Target, a bacterial HTH arsR-type domain-containing protein: MPEEIMLPKTPESYQERAKVMKAMAHPSRLMIVDALEQGEHCVCELTELVGYDISTVSKHLSVLRAAGIVEDQRRGKLVYYRLKVPCVLNFFHCVESVLRARG

Starting antibody Fv, with VH and VL each numbered sequentially: VH: EVQLVESGGGLVQPGRSLRLSCTASGFTGRFTRLSWVRQAPGKGLEWVAEILIYKDITHTEYAESVKGRFTISRDDSKSIVYLQMNSLRTEDTALYYCTRERPISPGSPEGVHRYIDVWGKGTTVTVSS VL: DIQMTQSPSSVSASVGDRVTITCRASQSISKSLNWYQQKPGKAPKLLIYAASNLQSGVPSRFSGSGSGTDFTLTISSLQPEDFASYFCQQSFTSPLTFGGGTKVEME

Backbone model:
């Protein structure tokens, strides 16, 4: 039954949908989400992936977490991240199809 | 050119302790994830413990079968990784491999895939009365 | 922990045979599964990463498939150097657990 529940089609609902889209609208955050398809990663692994300092990557992760795209789990002094809603990857496949059709 | 050499294996009685060493050479990256993987005679592979070293951060994890008994650590020089094995049991008898996970590489299509790309030759631990 | 169930535990086969080894994860691991080959007295070596990608230098007679929970390693035409043990390993979450192994031996 959860898949039968749809958000209302109000201006407020579209504002919330846009917030989710904006959270992913950054090259580093797209790379992070794509990497998390293959499993959980600690912040240090994600930092190496995107090539920025840890504070910058932590800000990206905070944006994704606030939007409900990723969740974190503390393990000792490290924080691991995983996809909270794996179906977001279906959207990435559609984006890739758009890119292929452009060329 | 990455090489891992284990040492410190031997025959010990149950309840005793042993310390294994893994000397690493040829490393060039900032990110290092090393693990101990063991193989009991005629049996499969079992991950035992890992140490992740990134800049000033050190993180360790353990298999449930060894948690509380084994400690993985690194020398201050950061060229040697140890496995301190306390309260040894007969089921800890195995060939112990030091292993390295492939480091993450930005800009590579394969950059996020995890697998073991370097294995040592192993050091044997026998726990028997 | 994700448990990996590998079958069969052993296979008796002849040169030229097609050999199939399966690996099942206790939960979905996407395509995060590796295959290793271990010859007697040697450390394992990587054959396949991410379910289906052949490591450099691995002969094309080896192939991998699967996603989610069910994975397969296939040797299309067994060669004498392929008599060895084979292990799957999930790389989706720590700890990186292994299957129990499959020994491929001469009939």
């Amino acid at each position: 039954m959860p898949e039968e529940i749809m958000l209302p089609k109000t201006p407020e609902s579209y504002q919330e949908r846009a917030k989710v889209m904006k959270a992913m609208a950054h090259p580093s955050r797209l790379m992070i989400v794509d990497a998390l398809e293959q499993g959980e990663h600690c912040v240090c692994e994600l930092t190496e992936l995107v090539g920025y300092d840890i504070s910058t990557v932590s800000k990206h992760l905070s944006v994704l977490r606030a939007a409900g795209i990723v969740e974190d789990q503390r393990r000792g002094k490290l924080v691991y991240y995983r996809l909270k809603v794996p179906c977001v990857l279906n959207f990435f496949h559609c984006v890739e199809s758009v890119l292929r059709a452009r060329g | 050119e990455v090489q891992l050499v284990e040492s410190g294996g031997g025959l010990v009685q149950p309840g005793r302790s042993l310390r294994l060493s893994c000397t690493a050479s040829g490393f060039t990256g900032r990110f290092t994830r090393l693990s101990w993987v063991r193989q009991a005679p005629g049996k499969g592979l079992e991950w035992v413990a890992e140490i992740l070293i990134y800049k000033d951060i050190t993180h360790t994890e353990y298999a449930e079968s060894v948690k509380g008994r084994f400690t993985i650590s690194r020398d201050d020089s950061k060229s040697i990784v140890y496995l301190q094995m306390n309260s040894l049991r007969t089921e800890d008898t195995a060939l112990y491999y030091c292993t390295r996970e492939r480091p993450i590489s930005p800009g590579s299509p394969e950059g996020v895939h995890r697998y073991i790309d370097v294995w040592g030759k192993g050091t044997t631990v026998t726990v028997s009365s | 922990d994700i448990q990996m169930t590998q079958s069969p535990s052993s296979v008796s086969a002849s040169v030229g045979d097609r050999v199939t080894i399966t690996c099942r994860a206790s939960q979905s691991i996407s395509k995060s599964l590796n295959w290793y080959q271990q010859k007697p007295g040697k450390a394992p070596k990587l054959l396949i990463y991410a379910a289906s990608n052949l490591q450099s230098g691995v002969p094309s007679r080896f192939s991998g498939s699967g996603s989610g929970t069910d994975f397969t390693l296939t040797i299309s035409s067994l060669q004498p150097e392929d008599f060895a043990s084979y292990f799957c390993q999930q790389s989706f979450t720590s700890p990186l657990t292994f299957g129990g192994g499959t020994k491929v031996e001469m009939e």

All structures and binding outcomes described here are predicted by computation, and none has been measured.

## VH P106I

The replacement P106I in CDR-H3 makes the antibody far less likely to bind, by the model, so the starting design remains the parent for the next mutant. VH Pro106 only grazes target Glu48 and Leu49, yet the mutant cannot be placed reliably on the target. Proline may matter here for the way it constrains the loop.

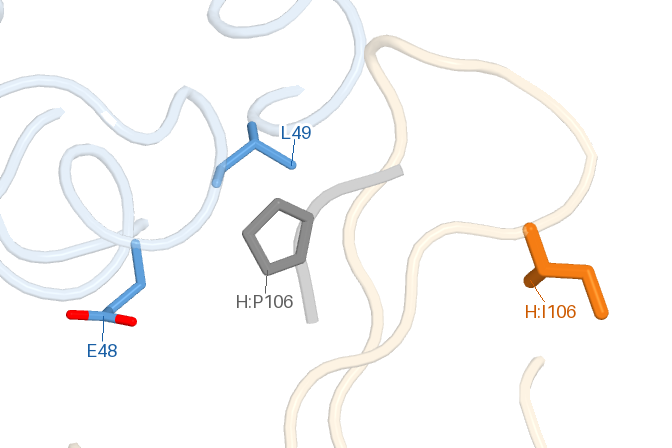
VH P106I is overlaid on the parent's pose near target Glu48 and Leu49, with the old side chain gray, the new one orange and target residues blue. These views use one predicted model apiece and draw its polar contacts as dashes; the text follows the consensus of the predictions, so the two can differ.

## VH R114S

With R114S in CDR-H3, predicted binding becomes much less likely. VH Arg114 rests against target His41 in the parent, whereas the mutant has no dependable bound structure. Serine is probably too short to reach the histidine, and it also removes a positive charge near an acidic surface.

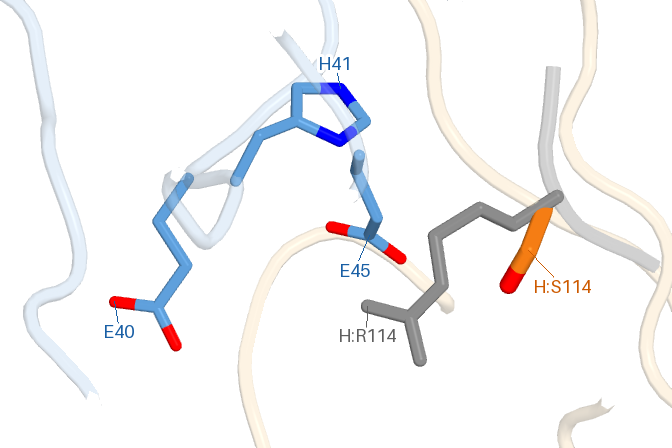
VH R114S is overlaid on the parent's pose beside target Glu40, His41 and Glu45.

## VH Y54K + VL F92R

The model rates VH Y54K + VL F92R far less likely to bind than the parent. VH Tyr54 lies against target Cys44 and Glu48 and hydrogen-bonds to the latter. VL Phe92 covers target Gln38 and Gly39 and forms a backbone-to-backbone hydrogen bond with Glu40. Both rings give way to flexible, charged side chains whose contacts are uncertain, and the effects of the two replacements cannot be separated.

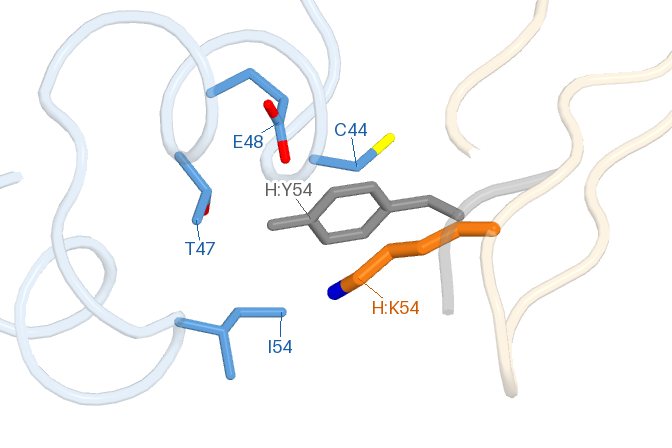
VH Y54K is overlaid on the parent's pose near target Cys44, Thr47, Glu48 and Ile54.

## VL K31E

Reversing a charge in CDR-L1 with K31E sharply lowers the modelled likelihood of binding. VL Lys31 has no persistent contact with the target and the mutant's position is unresolved, so contacts do not explain the result. Repulsion from the glutamate-rich site is one possibility.

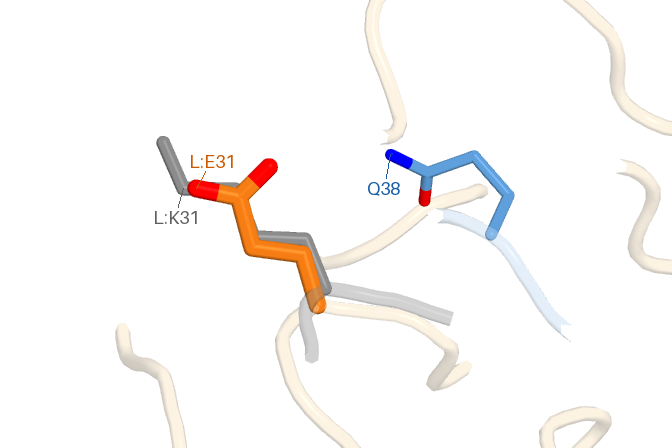
VL K31E is overlaid on the parent's pose near target Gln38.

## VH P106M + VL S94Y

The mutant VH P106M + VL S94Y is far less likely to bind, by the model. In the parent, VH Pro106 brushes target Glu48 and Leu49, and the VL Ser94 backbone hydrogen-bonds to target Glu40. No reliable complex emerges with the larger side chains. Loss of the proline may contribute, as with P106I, but the tyrosine is not tested alone.

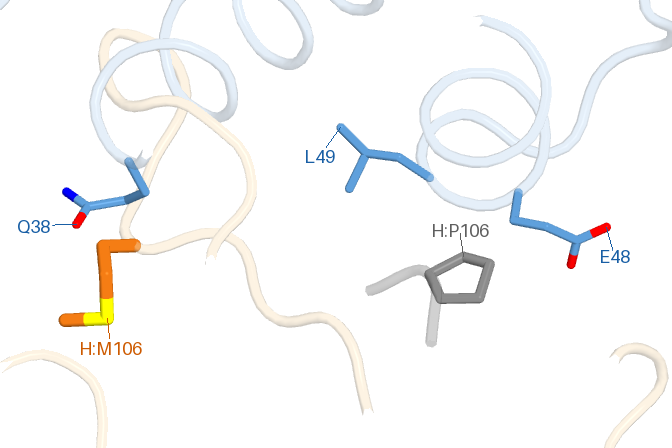
VH P106M is overlaid on the parent's pose near target Gln38, Glu48 and Leu49.

## VH H113N + VL T93K

Binding is predicted to be much less likely with VH H113N + VL T93K. VH His113 contacts target Gln38 in the parent, and VL Thr93 sits against target Glu40 and hydrogen-bonds to it. A lysine could in principle pair with that glutamate, but the mutant's placement is too uncertain to show this, and either replacement could account for the decline.

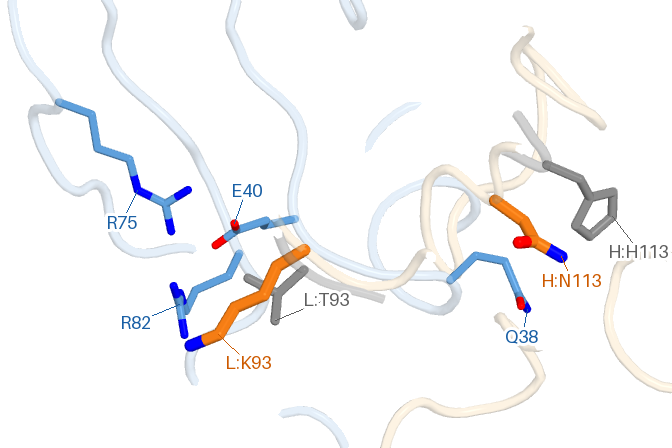
VH H113N + VL T93K is overlaid on the parent's pose with target Gln38, Glu40, Arg75 and Arg82.

## VL S32H

S32H in CDR-L1 leaves the antibody far less likely to bind, according to the model. VL Ser32 hydrogen-bonds to the backbone of target Gln38. An imidazole ring may not fit so close to the target's main chain, although there is no trustworthy mutant complex to confirm this.

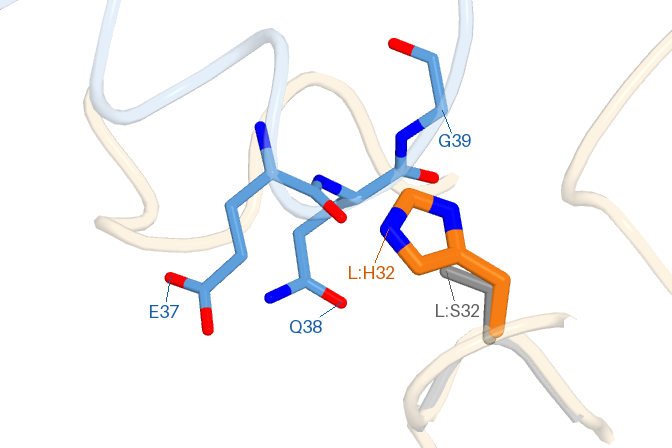
VL S32H is overlaid on the parent's pose beside target Glu37, Gln38 and Gly39.

## VH I104Y

The computed likelihood of binding falls steeply with I104Y in CDR-H3. VH Ile104 nestles against target Glu45, Glu48 and Leu49, while the tyrosine mutant finds no well-defined binding position. The ring is plausibly too bulky for this spot on the target helix.

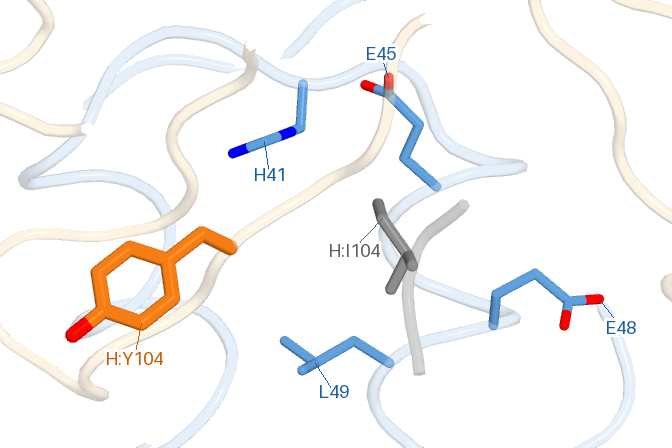
VH I104Y is overlaid on the parent's pose with target His41, Glu45, Glu48 and Leu49.

## VH I104T

A smaller replacement at the same position, I104T, is also far less likely to bind in the model. Its contacts cannot be assigned with confidence. Threonine keeps isoleucine's branching but is shorter and polar, which may suit it poorly to target Leu49 and the aliphatic stems of Glu45 and Glu48.

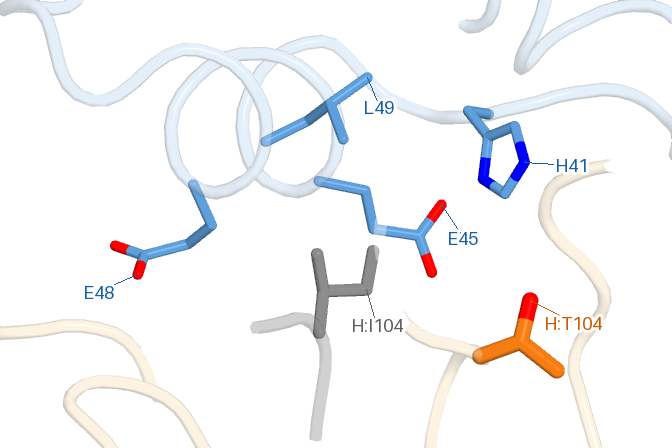
VH I104T is overlaid on the parent's pose with target His41, Glu45, Glu48 and Leu49.

## VH R30S + V112I

The mutant VH R30S + V112I is far more likely to bind, by the model, and becomes the parent. VH Ser30 hydrogen-bonds to target Glu48, where arginine forms a salt bridge. VH Val112 touches target Ala35, Gln38 and Leu49, whereas Ile112 leaves Gln38, keeps Ala35 and Leu49, and reaches His41, Glu45 and Leu46.

Nearby, VH Pro109 gains contact with target Asp34 and Ala35 and a backbone hydrogen bond to Gln38. VH Tyr54 loses its hydrogen bond to target Glu48, and VH His113 no longer rests on target Gln38. Isoleucine's extra carbon plausibly fills a largely nonpolar hollow between target helices, but neither replacement is tested alone, so the gain belongs to the pair.

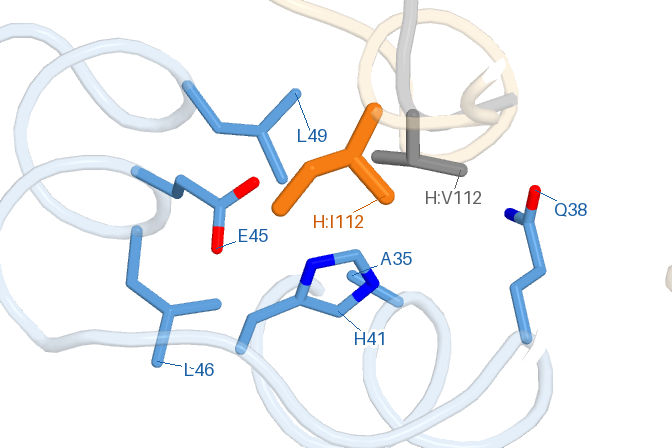
VH V112I is shown among target Ala35, Gln38, His41, Glu45, Leu46 and Leu49.

## VH E110L

Against the new parent, E110L in CDR-H3 makes predicted binding much less likely. Glutamate and leucine both merely skim target Gln38, but VH Ile112 loses contact with target Leu46. These small differences do not readily explain so large an effect, though the loop may shift slightly.

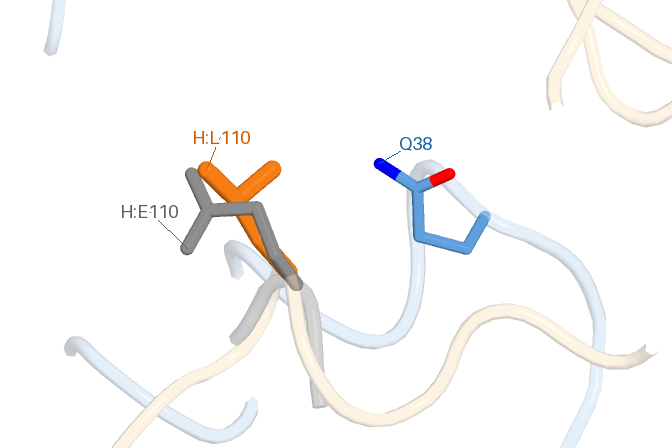
VH E110L is shown beside target Gln38.

## VH R114N

By the model, the R114N mutant is far less likely to bind. The parent's VH Arg114 leans on target His41, and with asparagine no convincing complex is found. Together with R114S, this suggests that a short, neutral polar side chain cannot stand in for arginine's length or charge.

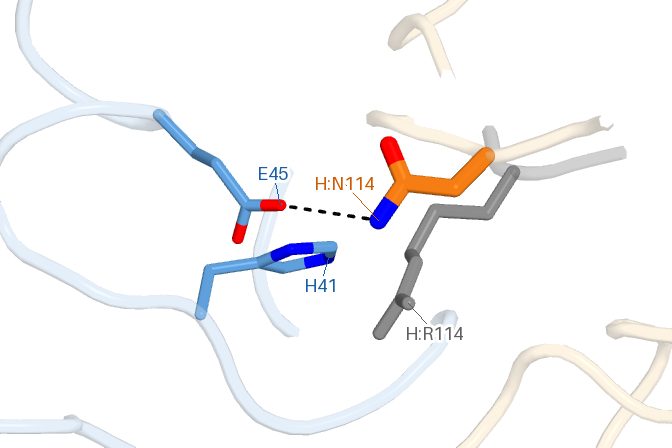
VH R114N is shown with target His41 and Glu45.

## VH I112K

Introducing a charge with I112K greatly reduces the predicted chance of binding. VH Ile112 is surrounded by target Ala35, His41, Glu45, Leu46 and Leu49, while the lysine mutant has no settled position on the target. Burying a charge beside the alanine and leucines probably costs more than nearby acidic residues can repay.

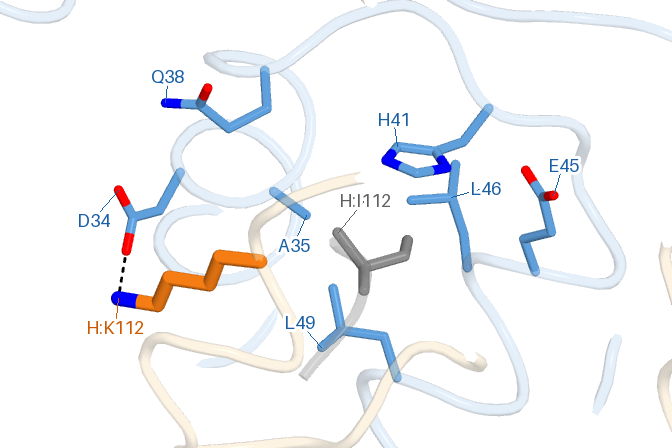
VH I112K is shown among target Asp34, Ala35, Gln38, His41, Glu45, Leu46 and Leu49.

## VH I104P

With I104P the antibody is more likely to bind, by the model, and this mutant becomes the parent, retaining R30S + V112I. VH Pro104 keeps isoleucine's contacts with target Glu45 and Glu48 but gives up Leu49. Relative to the previous parent, hydrogen bonds form from VH Tyr54 to target Glu48 and from the VL Ser94 backbone to target Glu40.

Meanwhile, VH Leu52 and Ile57 lose contact with target Cys44 and Leu78, respectively, and VH Gly107 loses a backbone hydrogen bond with target Leu49. The contact changes are therefore mixed. Proline may help by stiffening CDR-H3 while avoiding both tyrosine's bulk and threonine's polarity.

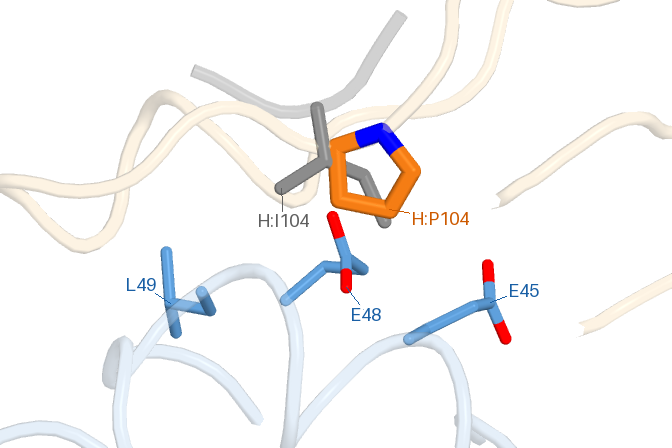
VH I104P is shown with target Glu45, Glu48 and Leu49.

## VH F31R + S105W

Combining VH F31R + S105W makes binding far less likely in the model. VH Phe31 spans target Cys44, Glu45 and Glu48, but Arg31 touches only Cys44 and forms no salt bridge. VH Trp105, like serine, only grazes target Glu48 and Leu49.

VH Tyr54 also loses its hold on target Glu48, and VH Pro109 leaves target Ala35, although the VH Ile57 and Gly107 contacts return. Reduced aromatic coverage of the target helix is a plausible cause, but the tryptophan may contribute as well.

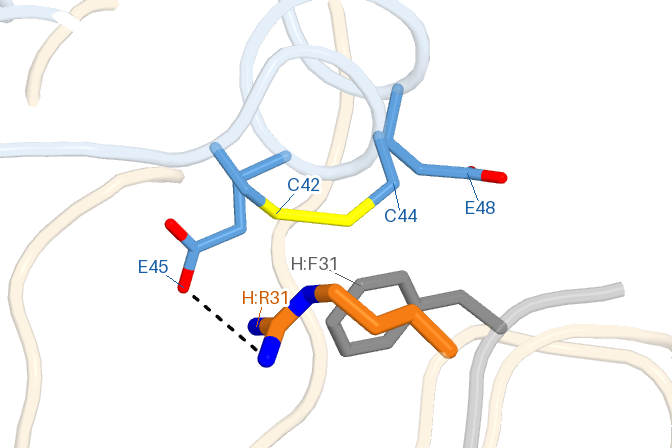
VH F31R is shown with target Cys42, Cys44, Glu45 and Glu48.

## VH Y54D + P104S

The model gives VH Y54D + P104S a much lower likelihood of binding. In the parent, VH Tyr54 meets target Cys44 and Glu48 and VH Pro104 meets target Glu45 and Glu48, but the mutant cannot be positioned reliably. Aspartate may repel target Glu48, and serine may loosen the loop, with the share of each unknown.

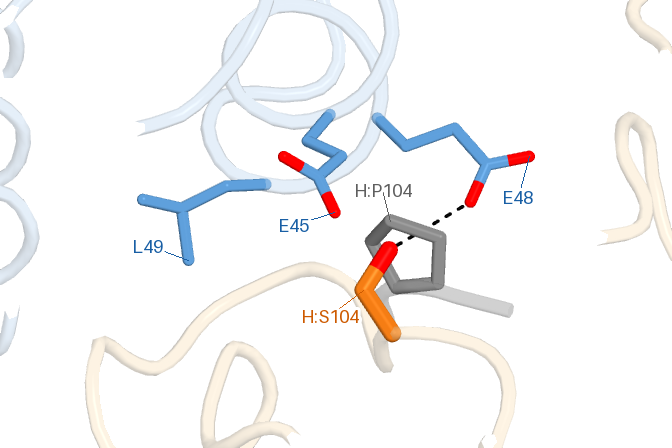
VH P104S is shown with target Glu45, Glu48 and Leu49.

## VH F31N + H59Y

The mutant VH F31N + H59Y is predicted to be far less likely to bind. VH Asn31 touches and hydrogen-bonds to target Glu48 but lacks phenylalanine's contacts with Cys44 and Glu45. VH His59 lies against target Arg75 and Leu78 and hydrogen-bonds to the Arg75 backbone, whereas Tyr59 contacts Lys77 and Leu78 without that bond. VH Tyr54 also loses its hydrogen bond to target Glu48. Losses at either replaced position could underlie the result.

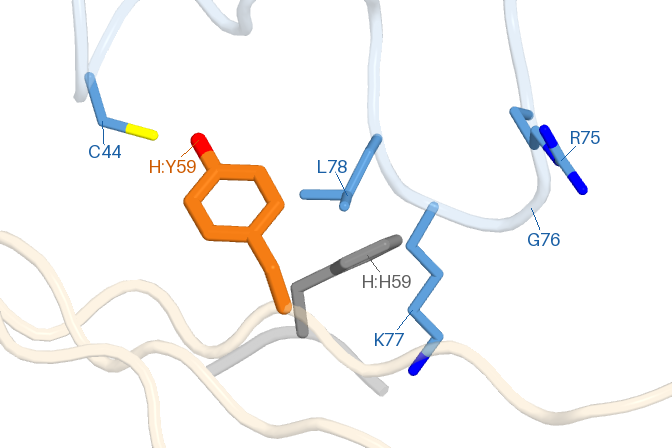
VH H59Y is shown with target Cys44, Arg75, Gly76, Lys77 and Leu78.

## The design and its target

The best design carries VH R30S + I104P + V112I and is far more likely to bind than the starting antibody, by the model. Its sequence is: VH: EVQLVESGGGLVQPGRSLRLSCTASGFTGSFTRLSWVRQAPGKGLEWVAEILIYKDITHTEYAESVKGRFTISRDDSKSIVYLQMNSLRTEDTALYYCTRERPPSPGSPEGIHRYIDVWGKGTTVTVSS VL: DIQMTQSPSSVSASVGDRVTITCRASQSISKSLNWYQQKPGKAPKLLIYAASNLQSGVPSRFSGSGSGTDFTLTISSLQPEDFASYFCQQSFTSPLTFGGGTKVEME

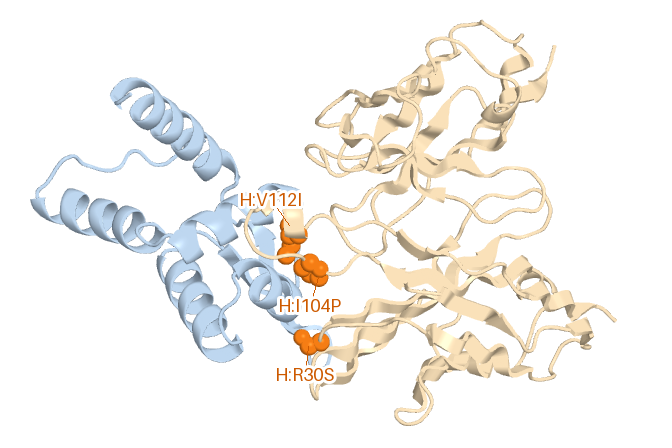
The whole final complex is shown with the target pale blue, the antibody pale orange and side chains that differ from the start as orange spheres.

In this confidently predicted interface, CDR-H3 lies against the target's helices. The predictions favor a branched hydrophobic residue at VH 112, facing target Ala35, Leu46 and Leu49, with isoleucine doing best in combination with VH Ser30. At VH 104 they favor a compact nonpolar residue, preferably proline. They also favor keeping VH Arg114 against target His41, and keeping VH Pro106, VH Glu110 and VL Lys31 despite their scant contact with the target.

Around this core, the favored design places aromatic VH Phe31 and Tyr54 over target Cys44 and Glu48, pairs VH Arg33 with target Glu45, and hydrogen-bonds VH His59 to the backbone of target Arg75. Small VL Ser32, aromatic Phe92 and the adjacent Thr93 and Ser94 engage the target from Gln38 to Glu40. Support for VH 31, 54 and 59 and VL 92 to 94 comes only from contacts and double mutants, and VH Arg33 is never varied.

The predictions disfavor lysine at VH 112, bulky or polar side chains at VH 104, short ones at VH 114 and a ring at VL 32. Although the site is acidic, every mutant that introduces lysine or arginine is predicted to be far less likely to bind, which suggests that added positive charge is no substitute for close nonpolar fit and well-placed hydrogen bonds.